Mutating a minibinder against the Idiomarina heme NO-binding protein

Target, the heme NO-binding protein from Idiomarina: MIGIIQQVLLELLEEKGGDELKQRVLKTAHVDPSINYRIDKNYSDDECLRLIAASVEETGFTENEVYTLYASAFLKKAQALFPRFFEIADDSEGFLLRQARIHAVMASGLKQQEERQHVNDKFSASPIEPGKVRVIYRSPNGLCRLYQALAFEVASLYGDEIEFDEPCCMHKGAVHCEFIITWPNKRQEVVHG

Starting binder, 94 residues: GFESSLFNMSRERFIKFLEKMEKFLEKALDSGDGEEGGEELKLLLEFVREVLKRLKSTDDDEAVTRAVAEVFFLFLIFFDFDLFDELYDYLLDQ

Predicted starting complex, target first:
């Protein structure tokens, strides 16, 4: 996992409870309190998950609340830096499908480098019908919940309501998750027309 | 340790990374017969080109750090942290 993700979390903790809270979280997560996450380096997924769990323990927030706070902080920064990517989409469905298209293009380049057969497409989203999108997510547990939080925050950004279902392969011990995102108001509006 | 790790990418290495990214995006736009949805890819290519132009006009280490952060926040908009890890390593190993 790229270290900027952990850096954003630590910055959020420092904002909410100062250096004291940040240091308690690092200690509880068994992470070196002098850690300096590098933007250009991979870190273990387990370490990131321990930081999230420690954040829950030290703040008293629920895990959903921690993911929501993270998602909100991340999207605020993304909008300030790249407003045009948000402006070209008319709604959250349009944004999420454009995001997934960029991802698919980037991932296809890796697949075309056949020497790197270990690289798999770990994320895809495709329309089922207007106002309904299927998402495949093949990542460590816990990060699926981060994607869900980000999807809800994107919907909030555009003033959209969404339903987020997980038909979930975890009950079967599968290696990926499946999500269905529904925009219920779009379907109701179409009935008249 | 000291000042080293968070944004410690050499200007030369980052320029090489962005040049490979630029070429990759140019190919994707050229081979993508669907002009549909090309708008977001064109925005991404425009952004990469602007960062390259800015970096080639200065040797400032703070400018490199800012440019690295801007590019990586752009990729994190895509909501897939694992692909960014793999793509970053892949492009820099080229």
């Amino acid at each position: 996992m790229i270290g900027i993700i952990q850096q954003v979390l630590l910055e959020l903790l420092e904002e909410k409870g100062g250096d004291e809270l940040k240091q308690r979280v690092l200690k509880t997560a068994h992470v070196d309190p002098s850690i300096n996450y590098r933007i250009d380096k991979n870190y273990s997924d387990d370490e990131c998950l321990r930081l999230i769990a420690a954040s829950v323990e030290e703040t008293g927030f629920t895990e959903n609340e921690v993911y929501t706070l993270y998602a909100s902080a991340f999207l605020k920064k993304a909008q300030a830096l790249f407003p045009r990517f948000f402006e070209i989409a008319d709604d959250s469905e349009g944004f999420l499908l454009r995001q997934a298209r960029i991802h698919a293009v980037m991932a296809s380049g890796l697949k075309q480098q056949e020497e790197r057969q270990h690289v798999n497409d770990k994320f895809s989203a495709s329309p089922i019908e207007p106002g309904k999108v299927r998402v495949i997510y093949r990542s460590p547990n816990g990060l699926c919940r981060l994607y869900q939080a980000l999807a809800f925050e994107v919907a909030s950004l555009y003033g959209d309501e969404i339903e987020f279902d997980e038909p979930c392969c975890m009950h079967k011990g599968a290696v990926h998750c499946e999500f269905i995102i529904t925009w219920p108001n779009k379907r109701q509006e179409v009935v008249h027309g | 340790g000291f000042e080293s790790s968070l944004f410690n990418m050499s200007r030369e290495r980052f320029i090489k990374f962005l040049e490979k990214m630029e070429k990759f995006l140019e190919k994707a736009l050229d081979s993508g017969d669907g002009e549909e949805g090309g708008e977001e890819l064109k925005l991404l290519l425009e952004f990469v080109r602007e960062v390259l132009k800015r970096l080639k006009s200065t040797d400032d280490d703070e400018a490199v750090t800012r440019a690295v952060a801007e590019v990586f926040f752009l990729f994190l908009i895509f909501f897939d942290f694992d692909l960014f890890d793999e793509l970053y390593d892949y492009l820099l190993d080229q």

The site was a largely helical, hydrophobic surface that included I4, F74, F82, F85, I102 and M106, with basic R84, R98, R101 and K122 alongside. Names like these always mean target residues, while binder residues go by position. All structures and outcomes here came from a structural model, so they are plausible predictions that remain unverified. Each mutant was built on and compared with the reference, the best design up to that point.

1. The first mutant combined E to V at position 40, L to A at 74, L to M at 76 and D to E at 85. The glutamate had paired with R98, and the leucines had touched F82, F85, I4, I5 and F74. Predicted affinity relative to the reference stayed level, so nothing was kept. Valine lay against I88, R98 and I102, perhaps making up in hydrophobic contact for the lost salt bridge.

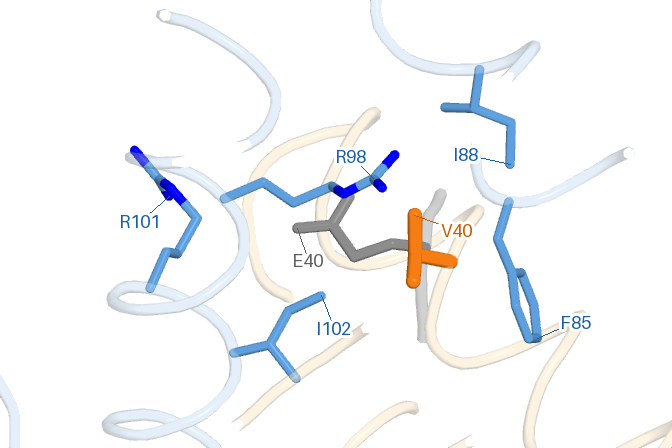
E to V at position 40, with the old side chain gray, the new one orange, and target residues including I88, R98 and I102 blue. Only one of the repeated predictions is pictured each time, with dashes for its possible hydrogen bonds; the discussion ignores those that don't recur across predictions.

2. Next came E to I at position 40, L to M at 44, F to M at 81 and D to T at 85. Position 40 had contacted R98 and I102, 44 had met F85, and 81 had met I5. Modelled binding held steady, and the reference stood. Isoleucine covered F85, I88 and I102, again suggesting that nonpolar contact could replace the charge pair.

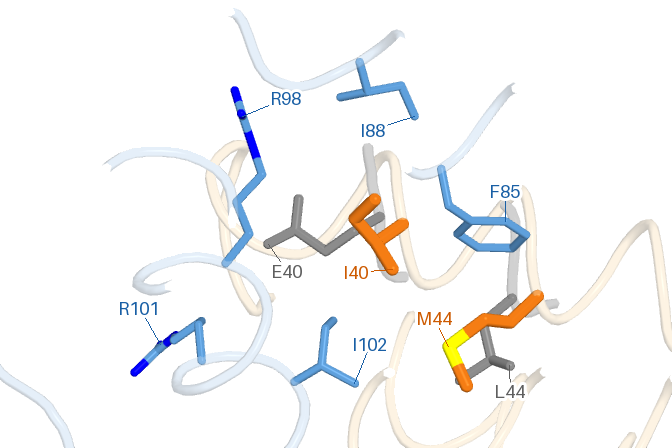
E to I at position 40 and L to M at 44, with target F85, I88 and I102.

3. This mutant carried E to L at position 39, E to K at 40, A to S at 69 and F to L at 79. Both glutamates had paired with R98, the alanine had touched I39, and the phenylalanine had reached Q99, Y147 and L150. Computed affinity turned out lower, and the set was dropped. Lysine put a positive charge beside R98, a plausible penalty, though position 79 also traded its partners for H103 and M106.

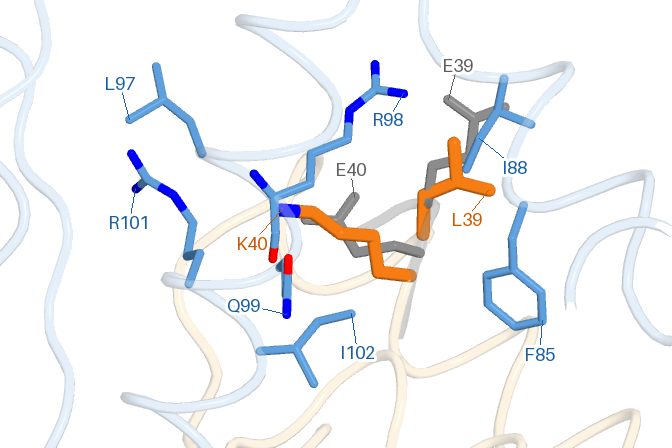
E to K at position 40 and E to L at 39, with target I88, R98 and R101.

4. The mutations were G to L at position 37, which had only grazed R101, and L to M at 76, which had rested on I4, I5 and F74. Afterward, predicted affinity was higher, and this became the reference. The new leucine packed against R101 and I102, while methionine kept the existing partners. Since that methionine had also appeared in the neutral first mutant, the added side chain at 37 was the likelier contributor.

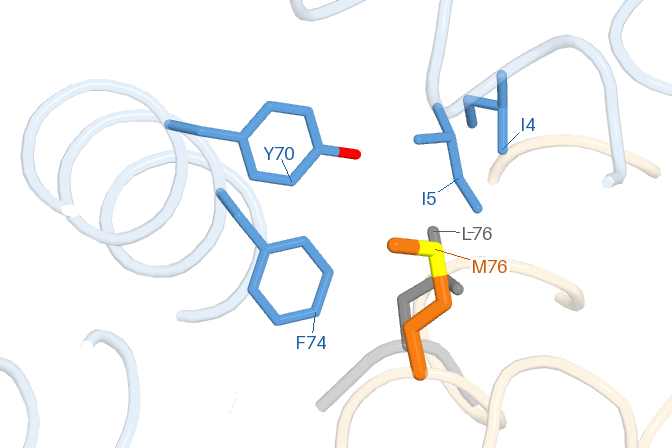
L to M at position 76, with target I4, I5 and F74.

5. E to D at position 40 and F to T at 47 shortened the partners of R98 and F82, respectively. The pair seemed not to matter for predicted binding and was left behind. Aspartate still formed the salt bridge and threonine still reached F82, which probably explained the tolerance.

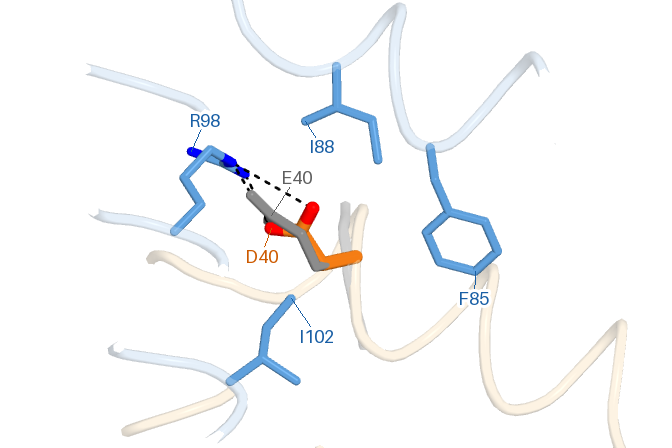
E to D at position 40, with target I88, R98 and I102.

6. G to T at position 1, which had no lasting target contact, accompanied F to E at 78, which had leaned on F85. Expected affinity fell, and the reference stayed. Threonine remained uninvolved, while glutamate sat against F85 and I102. The likely cost was stripping water from a charge in nonpolar surroundings.

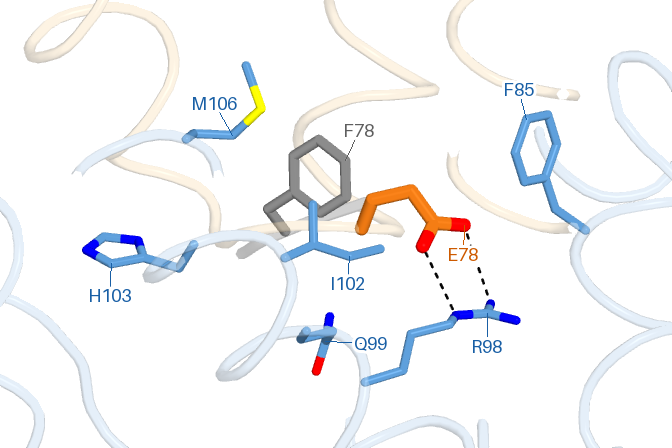
F to E at position 78, with target F85, I102 and M106.

7. This set was D to M at position 33, E to L at 70, F to Y at 73 and E to Y at 86. The first three had touched V105, L81, and I4, F74 and K77, respectively, and the last had bonded to H118 and K122. Predicted binding dropped sharply, and the set was discarded. Position 73 lost K77, while tyrosine at 86 gained packing but gave up a hydrogen bond and the K122 salt bridge. Those losses may have mattered, as may removing three acids opposite a basic site.

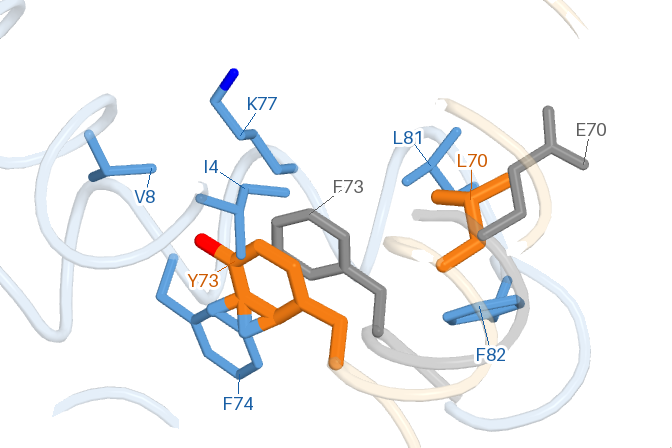
F to Y at position 73 and E to L at 70, with target F74, K77 and L81.

8. L to Q at position 6, F to W at 73, F to K at 79 and D to A at 85 went in together. Only position 73 had been firmly engaged, on I4, F74 and K77. Computed affinity came out unchanged, and none was retained. Tryptophan added V8 and L81, lysine met F123 and Y147, and glutamine hydrogen-bonded to Q7. The contacts did not explain why these additions brought no gain.

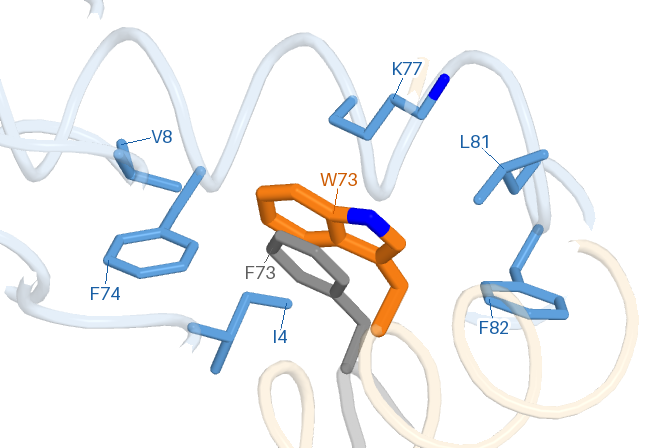
F to W at position 73, with target I4, V8, F74 and L81.

9. The mutations were L to F at position 44, E to W at 46, L to I at 74 and M to V at 76. The old residues had contacted F85, R84, F82, and I4, I5 and F74, respectively. Modelled affinity was lower afterward, so the reference held. Phenylalanine moved to F82 and isoleucine gained neighbors, but tryptophan found no stable partner and valine kept only F74. Losing the R84 salt bridge was one possible cause.

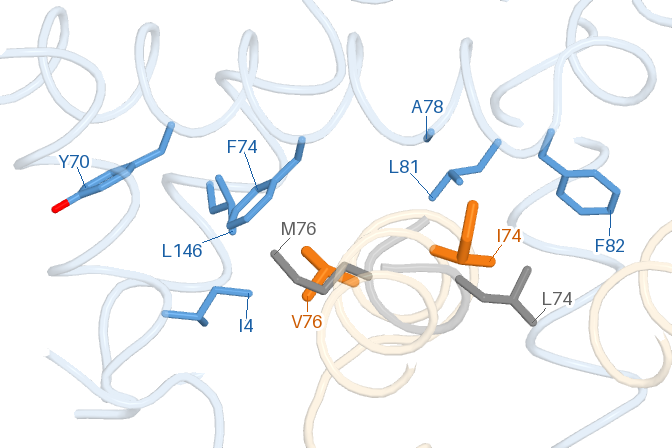
L to I at position 74 and M to V at 76, with target F74, A78 and F82.

10. This mutant had L to W at positions 43, 83 and 87, plus V to D at 68. Position 43 had touched R84, F85 and I88, 83 and 87 had lain near M106, and 68 had covered I39. The combination seemed to hurt predicted binding and was dropped. The binder shifted on the target, position 43 lost F85, and aspartate hardly reached I39. Either excess bulk or a charge at a hydrophobic contact could have been responsible.

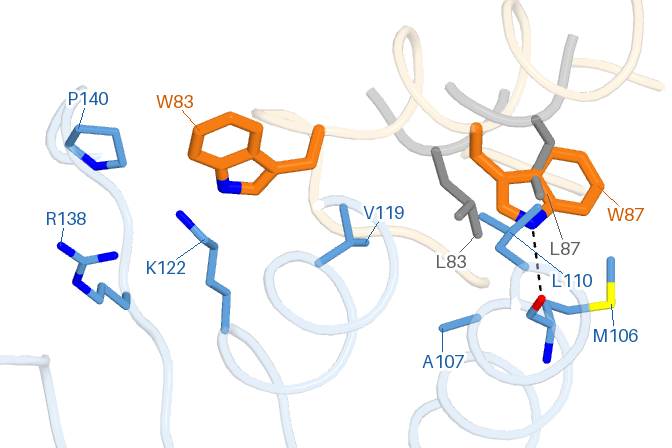
L to W at positions 83 and 87, with the old binder overlaid on the new pose beside target M106, L110 and V119.

11. G to Q at position 1 came with L to F at 25. The glycine had been free of the target, and the leucine had just brushed M106. Predicted affinity stayed level, leaving the reference in place. Phenylalanine settled onto M106 as position 21 lost it, so one contact may simply have replaced another.

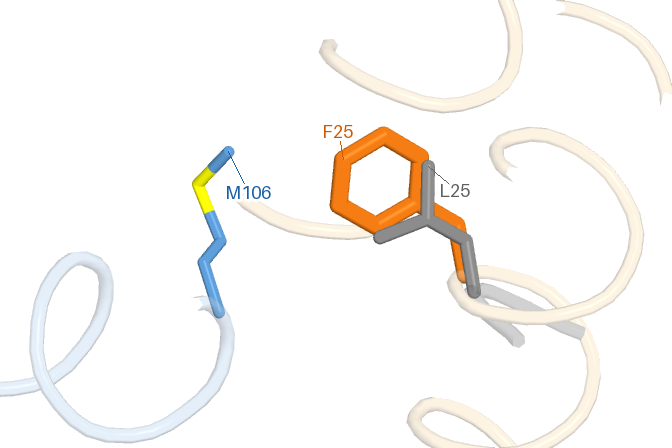
L to F at position 25, with target M106.

12. Next were T to Q at position 65, L to A at 74, F to G at 79 and D to E at 85. The first two had touched I39 and F82, while 79 had skimmed Q99 and 85 had skimmed I2 and N42. Modelled binding rose, and all four were carried forward. The glycine backbone hydrogen-bonded to Y137, glutamate bonded to N42, and glutamine added D40. The mutations at 74 and 85 had been in the neutral first mutant, which tentatively pointed to 65 or 79.

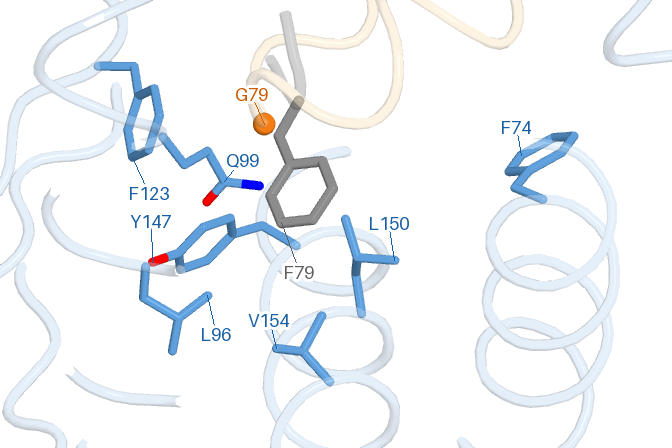
F to G at position 79, with target Q99, F123 and Y147.

13. This mutant combined L to R at position 37, R to H at 66, L to I at 83 and L to R at 87. The leucines had covered R101, I102, H103, M106 and L110, and the arginine had grazed I39. Computed affinity turned out far lower, and nothing was kept. The binder moved, arginine at 37 sat close to R101, and position 36 lost its salt bridge to that residue. Charge repulsion probably contributed.

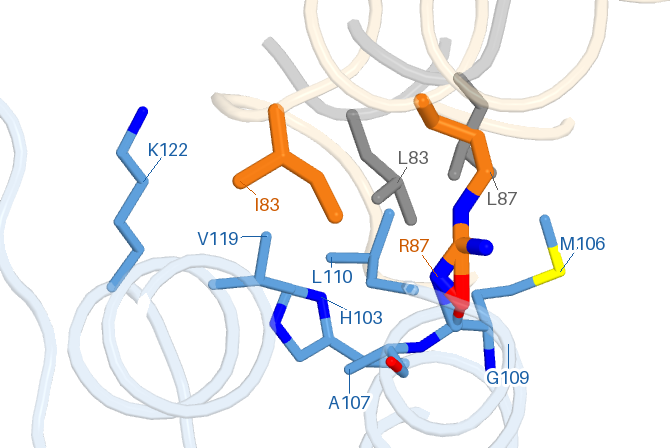
L to I at position 83 and L to R at 87, with the old binder overlaid on the new pose beside target H103, M106 and L110.

14. The mutations were F to M at position 73, F to A at 78, E to D at 86 and Y to I at 90. Their old partners included F74 and K77 for 73, F85, I102 and M106 for 78, K122 for 86, and L110 for 90. Predicted affinity was higher afterward, making this the reference. Methionine added A78 and L81, alanine kept only F85, aspartate preserved the K122 salt bridge, and isoleucine stayed on L110. Slimmer side chains may have let the helices seat better, though no mutation was isolated.

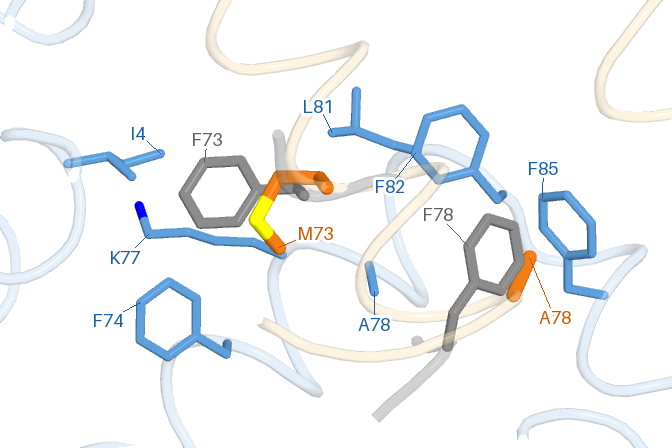
F to M at position 73 and F to A at 78, with target F74, L81 and F85.

15. F to S at position 2, F to L at 24, E to V at 40 and F to I at 81 followed. Position 2 had been unengaged, 24 had touched M106, G109 and L110, 40 had paired with R98, and 81 had met F74, L146 and L150. The set seemed to make no difference to predicted binding and was not adopted. Leucine kept the same partners, valine lay against R98, and isoleucine met L143 and L146, apparently an even exchange.

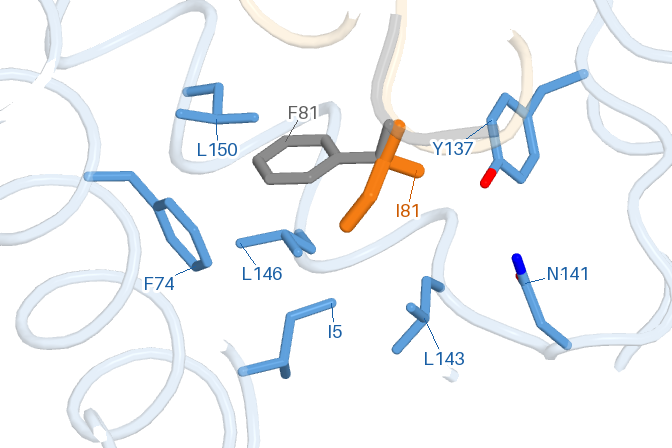
F to I at position 81, with target F74, L143 and L146.

16. L to W at position 25 and A to N at 78 replaced residues resting on M106 and F85, respectively. Expected affinity fell, and the reference stood. Tryptophan stayed on M106, while asparagine left F85 for Q99, H103 and F123. As with glutamate earlier, a polar group may have suited position 78 poorly, though the tryptophan could have shared the blame.

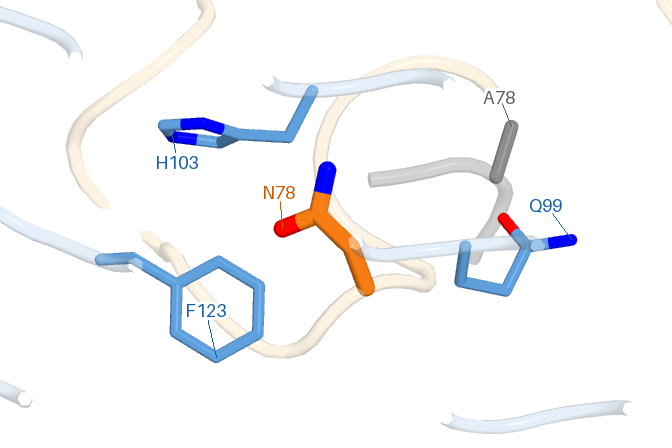
A to N at position 78, with the old binder overlaid on the new pose beside target Q99, H103 and F123.

The best design was mutant 14, which also carried the mutations from mutants 4 and 12. It was predicted to bind far better than the start, with a confidently modelled interface.

Final binder: GFESSLFNMSRERFIKFLEKMEKFLEKALDSGDGEELGEELKLLLEFVREVLKRLKSTDDDEAVQRAVAEVFMAFMIAGDFDLFEDLYDILLDQ

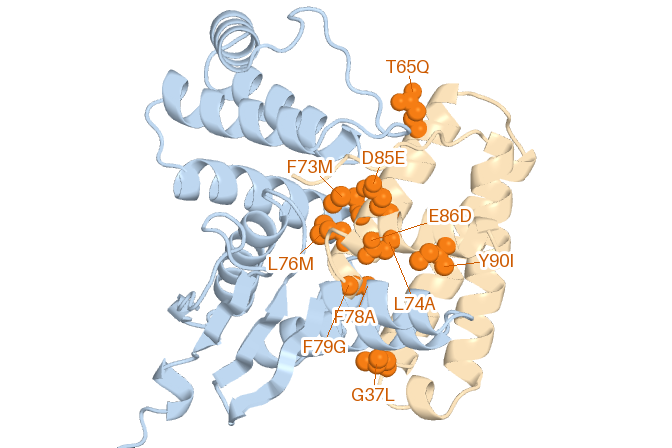
The final complex, with the target pale blue, the binder pale orange, and side chains that differ from the start as orange spheres.

Overall, the predictions favored a hydrophobic center without excess bulk: leucine at 37 against R101 and I102, methionines at 73 and 76 around F74, isoleucine at 77 by F85, nonpolar residues at 24 and 81, and leucines at 83 and 87 on M106. The best design had small residues at 74, 78 and 79, although these arrived alongside other mutations.

Around that center, the predictions favored acids facing the target's bases, with 36 at R101, 39 and 46 at R84, and 86 at K122. Position 40 accepted either an acid or a branched nonpolar residue. They disfavored combinations that put positive charge at 37 or 40, placed polar groups at 68 or 78, removed the salt bridges at 46 or 86, or replaced both leucines at 83 and 87.